Engineer: The target is a histidine phosphatase family protein from a Clostridiales bacterium: MDLVTMMKIYVMRHGTTVWNEKGITQGRTNNRLSKGGKALTEQCAKEFADKNIDIIFCSPLMRTVQTANIINKFHNVKIQKDDRLVEIDQGIFTGKKRSQLSAKELALKNSRSKDCKMESYQSVYNRIKDFLSWLKKQNYKSVLIVTHNCCASFLSNIINNLPVDFKNLDYLRNFDNAQIKCFEI

The starting design is a 64-residue minibinder: GLTPEEMSMILEALRTAERKAAKSPELARLYRRTKRLLKRPGEPEAQEALMKLAKEILEHVDDG

Folding the sequences together gives this model.
């Protein structure tokens, strides 16, 4: 006997941007999908067309809005932006090509140094957990969440009850561009 | 020699390349070359090559 209403959650990372292709740290820069990123996302949208969703939530950043719009061609549901889904702020490293950082700079970036104006992993975890807590109180049967690599990874990890591990790259970044994973809560 | 930060950069690049090697022949090649050079880290030529390889791999790091 099923006494608990389950919600199906699809989590999607936005399609590819030019900065993704060039290894440039994006953070909260409002980049758009590349031509190839649009094509990849269109293919994913066709493959996702037969899934049933009630609503799309997305980050306010253009790359996620564009991705959500491409998916929504086959669904025609409401798209609702939510600031809790925005990508981790990369501070002063935003716009820098990762291969051009010195070893000392890379160490500062990886430590999420406050002096470099970077958002901590704990801050992302907290706002994603808050979003999920809010979502569980809504009566949707199925939702799509379009966000970024770190946010999507934390959504997956929290839904799966994985122990927090901010030193594990697979915990922090485990979505390919335009990848959709399905969960229930 | 290599500073602790430089060694950390090389090891991060190596771990990244290892994880992505199955999906990228180029990263698989860079991974193997980096591992080979790490067996001889005291040689000046190896240290310079390791730093160059690490930076090539880090262009493939996806943080956004």
């Amino acid at each position: 006997m099923d006494l608990v209403t389950m919600m199906k959650i699809y989590v999607m990372r936005h399609g590819t941007t030019v900065w993704n292709e060039k290894g440039i740290t994006q953070g909260r820069t409002n980049n758009r999908l590349s031509k190839g990123g649009k094509a990849l996302t269109e293919q994913c949208a066709k493959e996702f067309a037969d899934k049933n969703i009630d609503i799309i939530f997305c980050s306010p950043l253009m790359r996620t809005v564009q991705t959500a719009n491409i998916i929504n061609k086959f669904h025609n549901v409401k798209i609702q932006k939510d600031d809790r889904l925005v990508e981790i702020d990369q501070g002063i490293f935003t716009g820098k090509k990762r291969s051009q950082l010195s070893a000392k700079e890379l160490a500062l970036k990886n430590s999420r140094s406050k002096d470099c104006k970077m958002e901590s992993y704990q801050s992302v975890y907290n706002r994603i957990k808050d979003f999920l807590s809010w979502l569980k109180k809504q009566n949707y049967k199925s939702v799509l969440i379009v966000t970024h690599n770190c946010c999507a990874s934390f959504l997956s990890n929290i839904i799966n009850n994985l122990p927090v591990d901010f030193k594990n790259l697979d915990y922090l970044r485990n979505f390919d561009n335009a990848q959709i994973k399905c969960f229930e809560i | 020699g290599l500073t602790p930060e430089e060694m950390s950069m090389i090891l991060e690049a190596l771990r990244t390349a290892e994880r992505k090697a199955a999906k990228s022949p180029e990263l698989a090649r860079l991974y193997r070359r980096t591992k080979r050079l790490l067996k001889r880290p005291g040689e000046p030529e190896a240290q310079e090559a390791l730093m160059k390889l690490a930076k090539e791999i880090l262009e493939h790091v996806d943080d956004g």

Where does it sit?

Analyst: Its first helix lies along the target's Ala103, Lys104, Leu106 and Asn110 and reaches Leu169, Asp170 and Asp176. Its third helix meets target residues Lys97 and Ser99, and its acidic tail runs in among Arg13, His14 and Arg98. Every structure and outcome here is a computer prediction rather than a measurement.

Engineer: What does Glu12→Arg/Lys23→Arg do? Binder Glu12 hydrogen-bonds to target Asn110, and Lys23 forms a salt bridge with Asp176.

Analyst: The variant ranks far lower, and the model cannot place it reliably. Reversing a charge is the more drastic mutation, but this pair alone cannot assign blame.

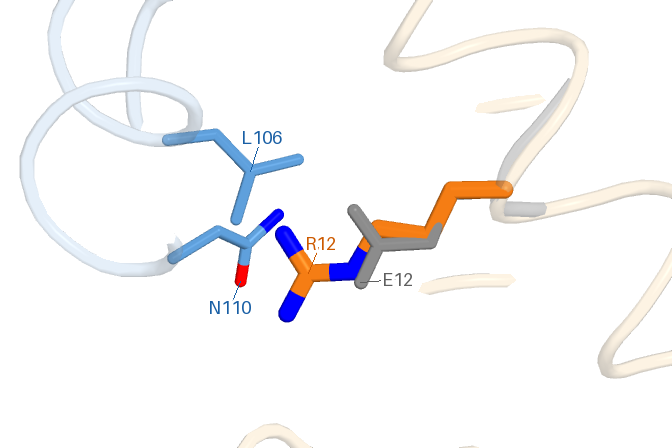
Glu12→Arg overlaid on the earlier pose near Leu106 and Asn110, with the old side chain gray, the new one orange and target residues blue. Each close-up shows one of several predicted models, with close polar atoms joined by dashes; the description keeps to bonds found in a majority of the models.

Engineer: And Lys23→Arg alone, opposite target Asp176?

Analyst: Predicted binding is essentially unchanged, so the starting design remains the incumbent. Arginine keeps the salt bridge. That points to Glu12→Arg as the earlier problem, perhaps because this face of the target already carries much positive charge.

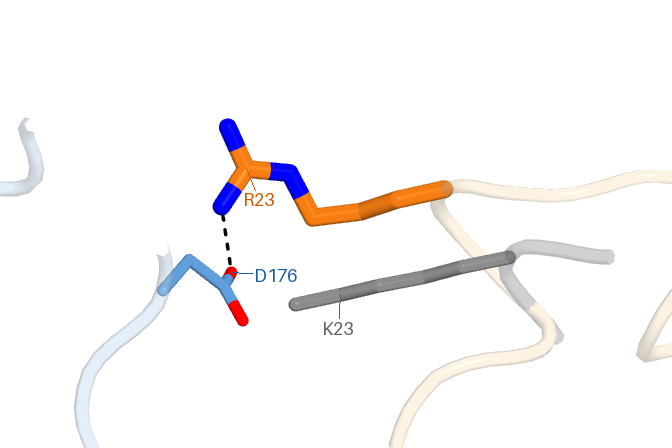
Lys23→Arg beside target Asp176.

Engineer: What about Lys55→Thr? That lysine, in the third helix, rests against target Ser99.

Analyst: It is predicted to weaken binding severely, leaving no trustworthy pose. Threonine may be too short to reach the target, and its branched side chain is less comfortable in a helix.

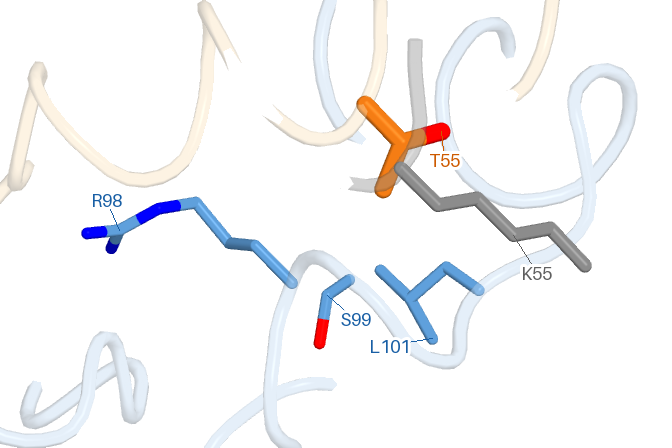
Lys55→Thr near target Arg98, Ser99 and Leu101.

Engineer: Take Arg19→Leu/Gly64→Asp. Arg19 touches target Leu169 and pairs with Asp170, while the terminal Gly64 makes backbone hydrogen bonds to His14 and Gln26.

Analyst: This pair is predicted to improve binding and becomes the incumbent. Leu19 still touches Asp170, without the salt bridge, and binder Arg15 now contacts Leu169. Asp64 pairs with target Arg13 and hydrogen-bonds to His14, Asn20 and the Asn149 backbone. An acid plausibly suits that pocket despite the target's nearby Glu87, but neither mutation can be credited separately.

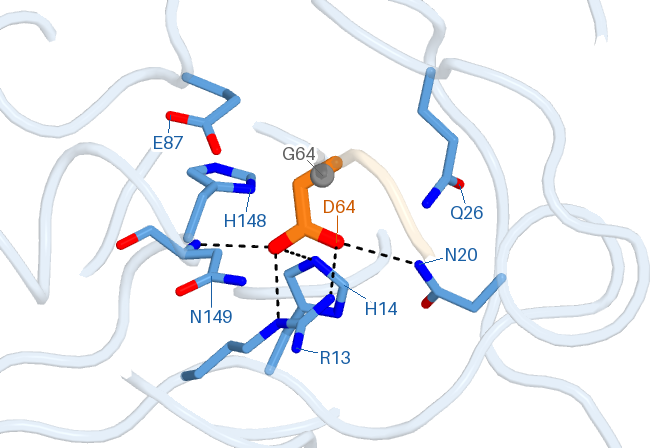
Gly64→Asp among target Arg13, His14, Asn20, Gln26, Glu87, His148 and Asn149.

Engineer: How does Lys23→Phe/Leu58→Glu fare? Lys23 has its bridge to target Asp176, and Leu58, in the third helix, only grazes Arg98 and Leu106.

Analyst: It is a much poorer predicted binder, with no dependable placement. Phenylalanine cannot form that bridge, and glutamate puts a charge where a hydrophobic side chain sat. Either could be responsible.

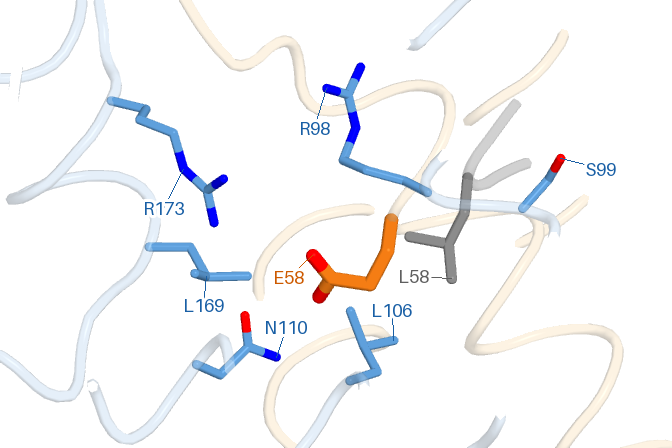
Leu58→Glu with target Arg98, Ser99, Leu106, Asn110, Leu169 and Arg173.

Engineer: Suppose that same loosely touching leucine gets Leu58→Phe.

Analyst: That is predicted to strengthen binding, and it joins the incumbent. Phe58 sits against target Arg98, Ser99 and Leu106, probably filling space that leucine leaves open. The variant gains even though the tail gives up some contacts, including the bridge from Asp64 to target Arg13.

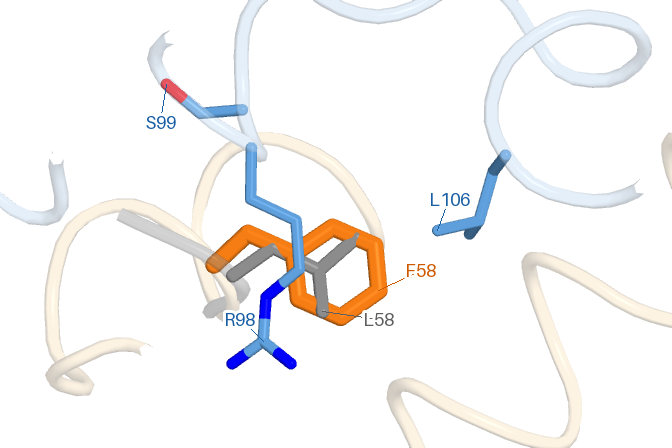
Leu58→Phe beside target Arg98, Ser99 and Leu106.

Engineer: What of Glu59→Lys? The glutamate pairs with target Lys97 and hydrogen-bonds to Ser99.

Analyst: It ranks about level, and the incumbent stays. Lys59 merely brushes Ser99, while binder Asp64 regains contacts with target Arg13, His14 and Asn20. Either those compensate or the Lys97 bridge contributes little.

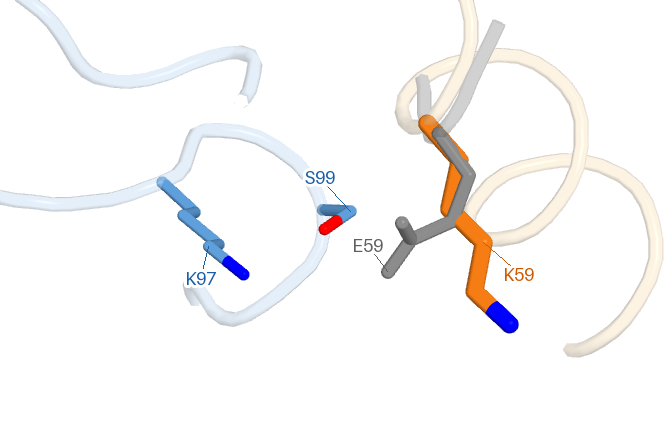
Glu59→Lys near target Lys97 and Ser99.

Engineer: And Lys55→Arg? In the incumbent, Lys55 hydrogen-bonds to the backbone of target Leu101.

Analyst: Predicted binding holds steady, so the lysine stays. Arginine reaches the backbones of both Ser99 and Leu101. Given the threonine result, this position seems to need a long, positively charged hydrogen-bond donor.

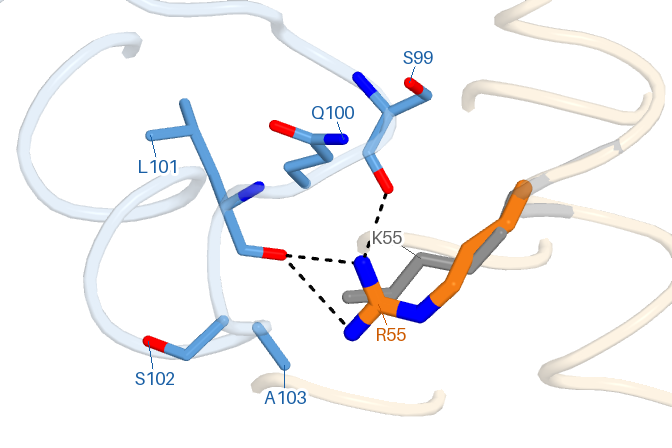
Lys55→Arg along target Ser99, Gln100, Leu101, Ser102 and Ala103.

Engineer: What happens with Glu5→Leu? Early in the first helix, Glu5 lies against target Ala103 and Lys104.

Analyst: The mutation is predicted to diminish binding sharply. The binder shifts, leaving Leu5 just brushing target Ser111. Binder Glu6 and Met9 come off Ala103, and Glu12 loses a salt bridge it has with Arg98. Glutamate near the target's Lys104 may help hold the helix in register.

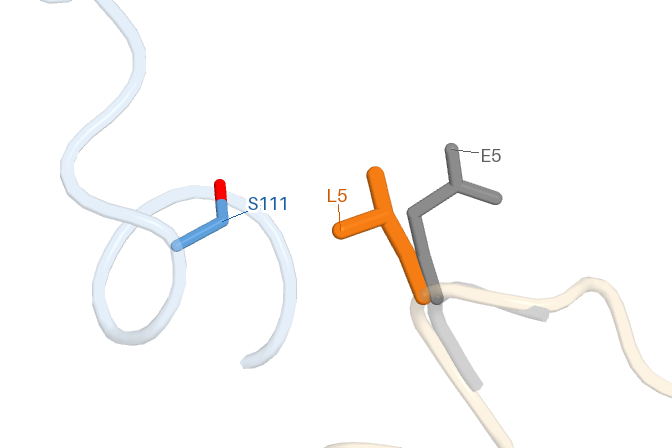
Glu5→Leu near target Ser111, with the old binder overlaid on the new pose.

Engineer: How about Thr16→Asp? This first-helix threonine makes only faint contact with target Leu169.

Analyst: The variant is a better predicted binder and takes over as incumbent. Asp16 forms salt bridges with target Arg98 and Arg173, so a nearly idle position now complements their charge, the likely source of the gain. Binder Arg15 also pairs with Asp170, while Leu19 loses touch with it.

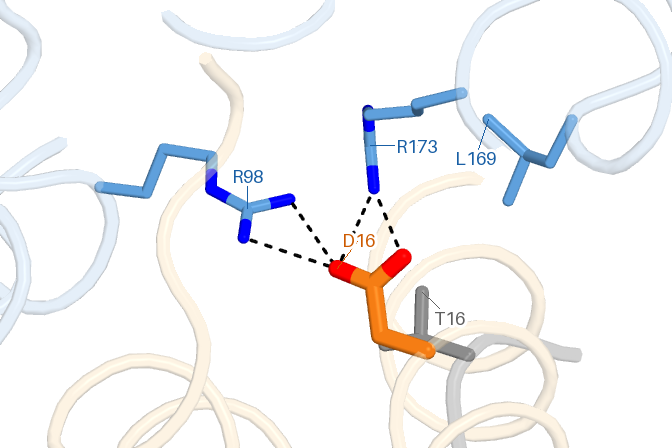
Thr16→Asp with target Arg98, Leu169 and Arg173.

Engineer: Consider Glu6→Met/Asp16→Tyr. Glu6 touches target Ala103, and Asp16 holds those arginines.

Analyst: Together they are predicted to impair binding greatly. Met6 still touches Ala103, but Tyr16 finds no lasting partner, and binder Arg15 leaves Leu169. The lost salt bridges are the likelier cause, though the methionine may contribute.

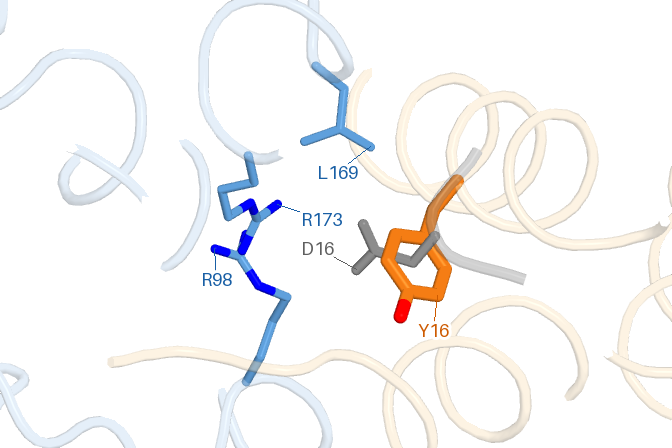
Asp16→Tyr with target Arg98, Leu169 and Arg173.

Engineer: What does Lys23→Arg do in this incumbent, where the lysine still pairs with target Asp176?

Analyst: Again the ranking hardly moves, and lysine is kept. Arginine preserves the bridge, so either positive side chain appears to serve.

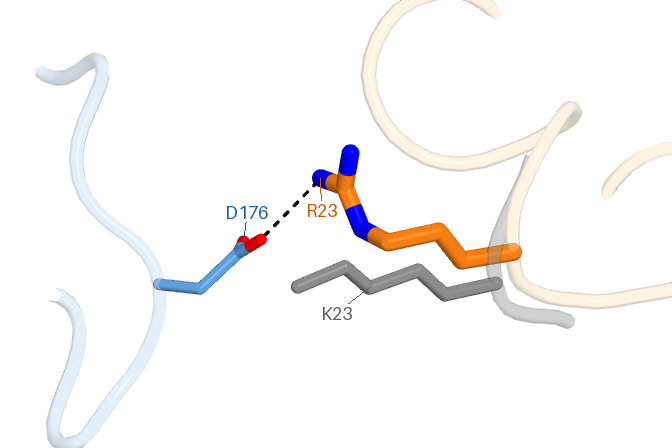
Lys23→Arg opposite target Asp176.

Engineer: And Phe58→Trp? The phenylalanine contacts target Arg98, Ser99 and Leu106.

Analyst: This one ranks lower. Tryptophan touches the same residues, but binder Arg15 loses its bridge to Asp170, and binder Glu59 and Asp62 lose contact with Ser99 and Asn20, respectively. The larger ring may overfill the space and nudge the rest of the interface.

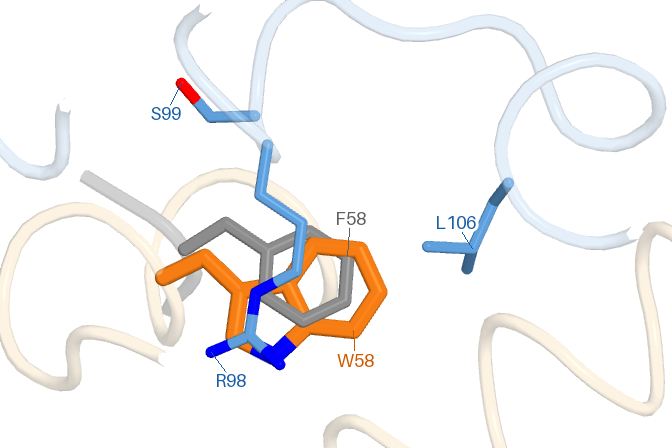
Phe58→Trp beside target Arg98, Ser99 and Leu106.

Engineer: What about Arg15→Lys? Arg15 lies against target Leu169 and pairs with Asp170.

Analyst: Predicted binding is weakened drastically. Lys15 holds no stable contact, and the pose moves: binder Glu5 leaves Ala103 and Lys104, and Glu12 meets target Lys167. Charge alone seems insufficient here. Arginine's longer reach and flat guanidinium group may let it cover the leucine and engage the aspartate at once.

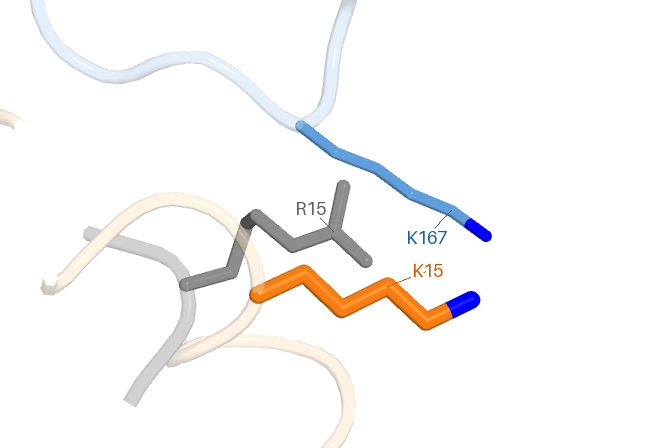
Arg15→Lys near target Lys167, with the old binder overlaid on the new pose.

Engineer: Take Glu5→Tyr/Glu12→Trp. Glu5 touches target Ala103 and Lys104. Glu12 now pairs with Arg98 and Arg173, hydrogen-bonds to Asn110 and touches Leu169.

Analyst: The variant ranks far below the incumbent. Tyr5 lies against target Ala107, Leu108 and Ser111, and Trp12 against Asn110, Lys167, Leu169 and Leu172. The salt bridges from position 12 are gone, as is the one from binder Arg15 to Asp170. The new packing apparently cannot replace them, though the mutations' shares are unknown.

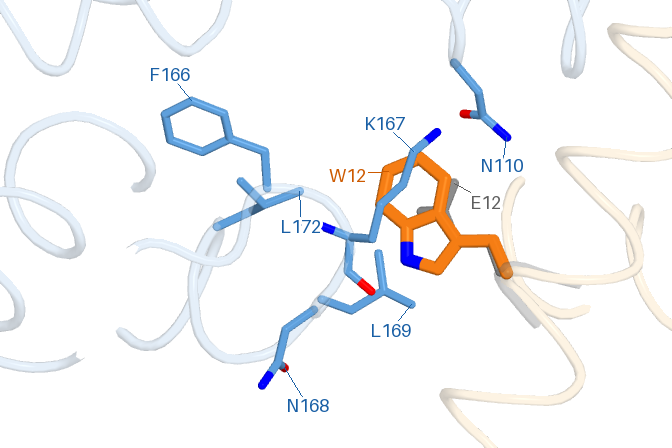
Glu12→Trp among target Asn110, Phe166, Lys167, Asn168, Leu169 and Leu172, with the old binder overlaid on the new pose.

Engineer: Which design comes out best overall?

Analyst: The one carrying Thr16→Asp/Arg19→Leu/Leu58→Phe/Gly64→Asp, which ranks far higher than the start and has a confidently modelled interface: GLTPEEMSMILEALRDAELKAAKSPELARLYRRTKRLLKRPGEPEAQEALMKLAKEIFEHVDDD

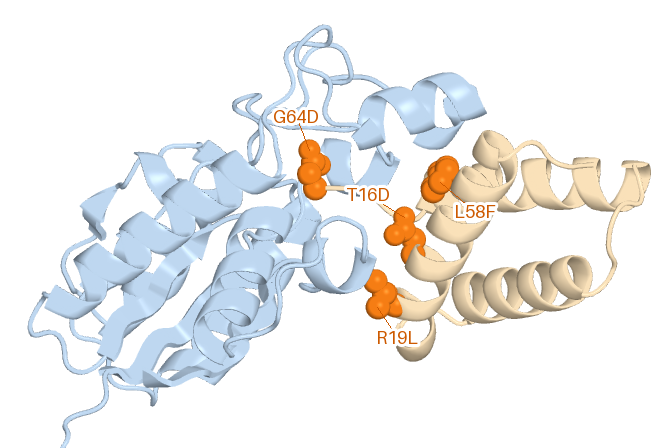
The final complex, with the target pale blue, the binder pale orange and side chains that differ from the start as orange spheres.

Engineer: So what does this target want from a binder?

Analyst: The predictions favor acids at binder positions 12 and 16, facing target Arg98 and Arg173. They favor arginine at 15 against Leu169 and Asp170, and phenylalanine at 58, over leucine or tryptophan, against Arg98, Ser99 and Leu106. Glutamate is preferred at 5, beside Ala103 and Lys104. Lysine or arginine serves at 23, opposite Asp176, and at 55, by the Ser99 loop, while 59 tolerates a charge reversal.

The modelled tail is acidic, with binder Asp62 pairing with target Arg13 and Asp63 with Lys109. Asp64 ends up by Thr25, Gln26 and Gly27, but its contacts vary and its benefit is inseparable from Leu19's.

The predictions argue against shortening 55, putting lysine at 15, overfilling 58 or making 12 positive. They also disfavor trading the acids at 5, 12 and 16 for hydrophobic bulk, although for 12 and 16 that evidence comes only from paired mutations.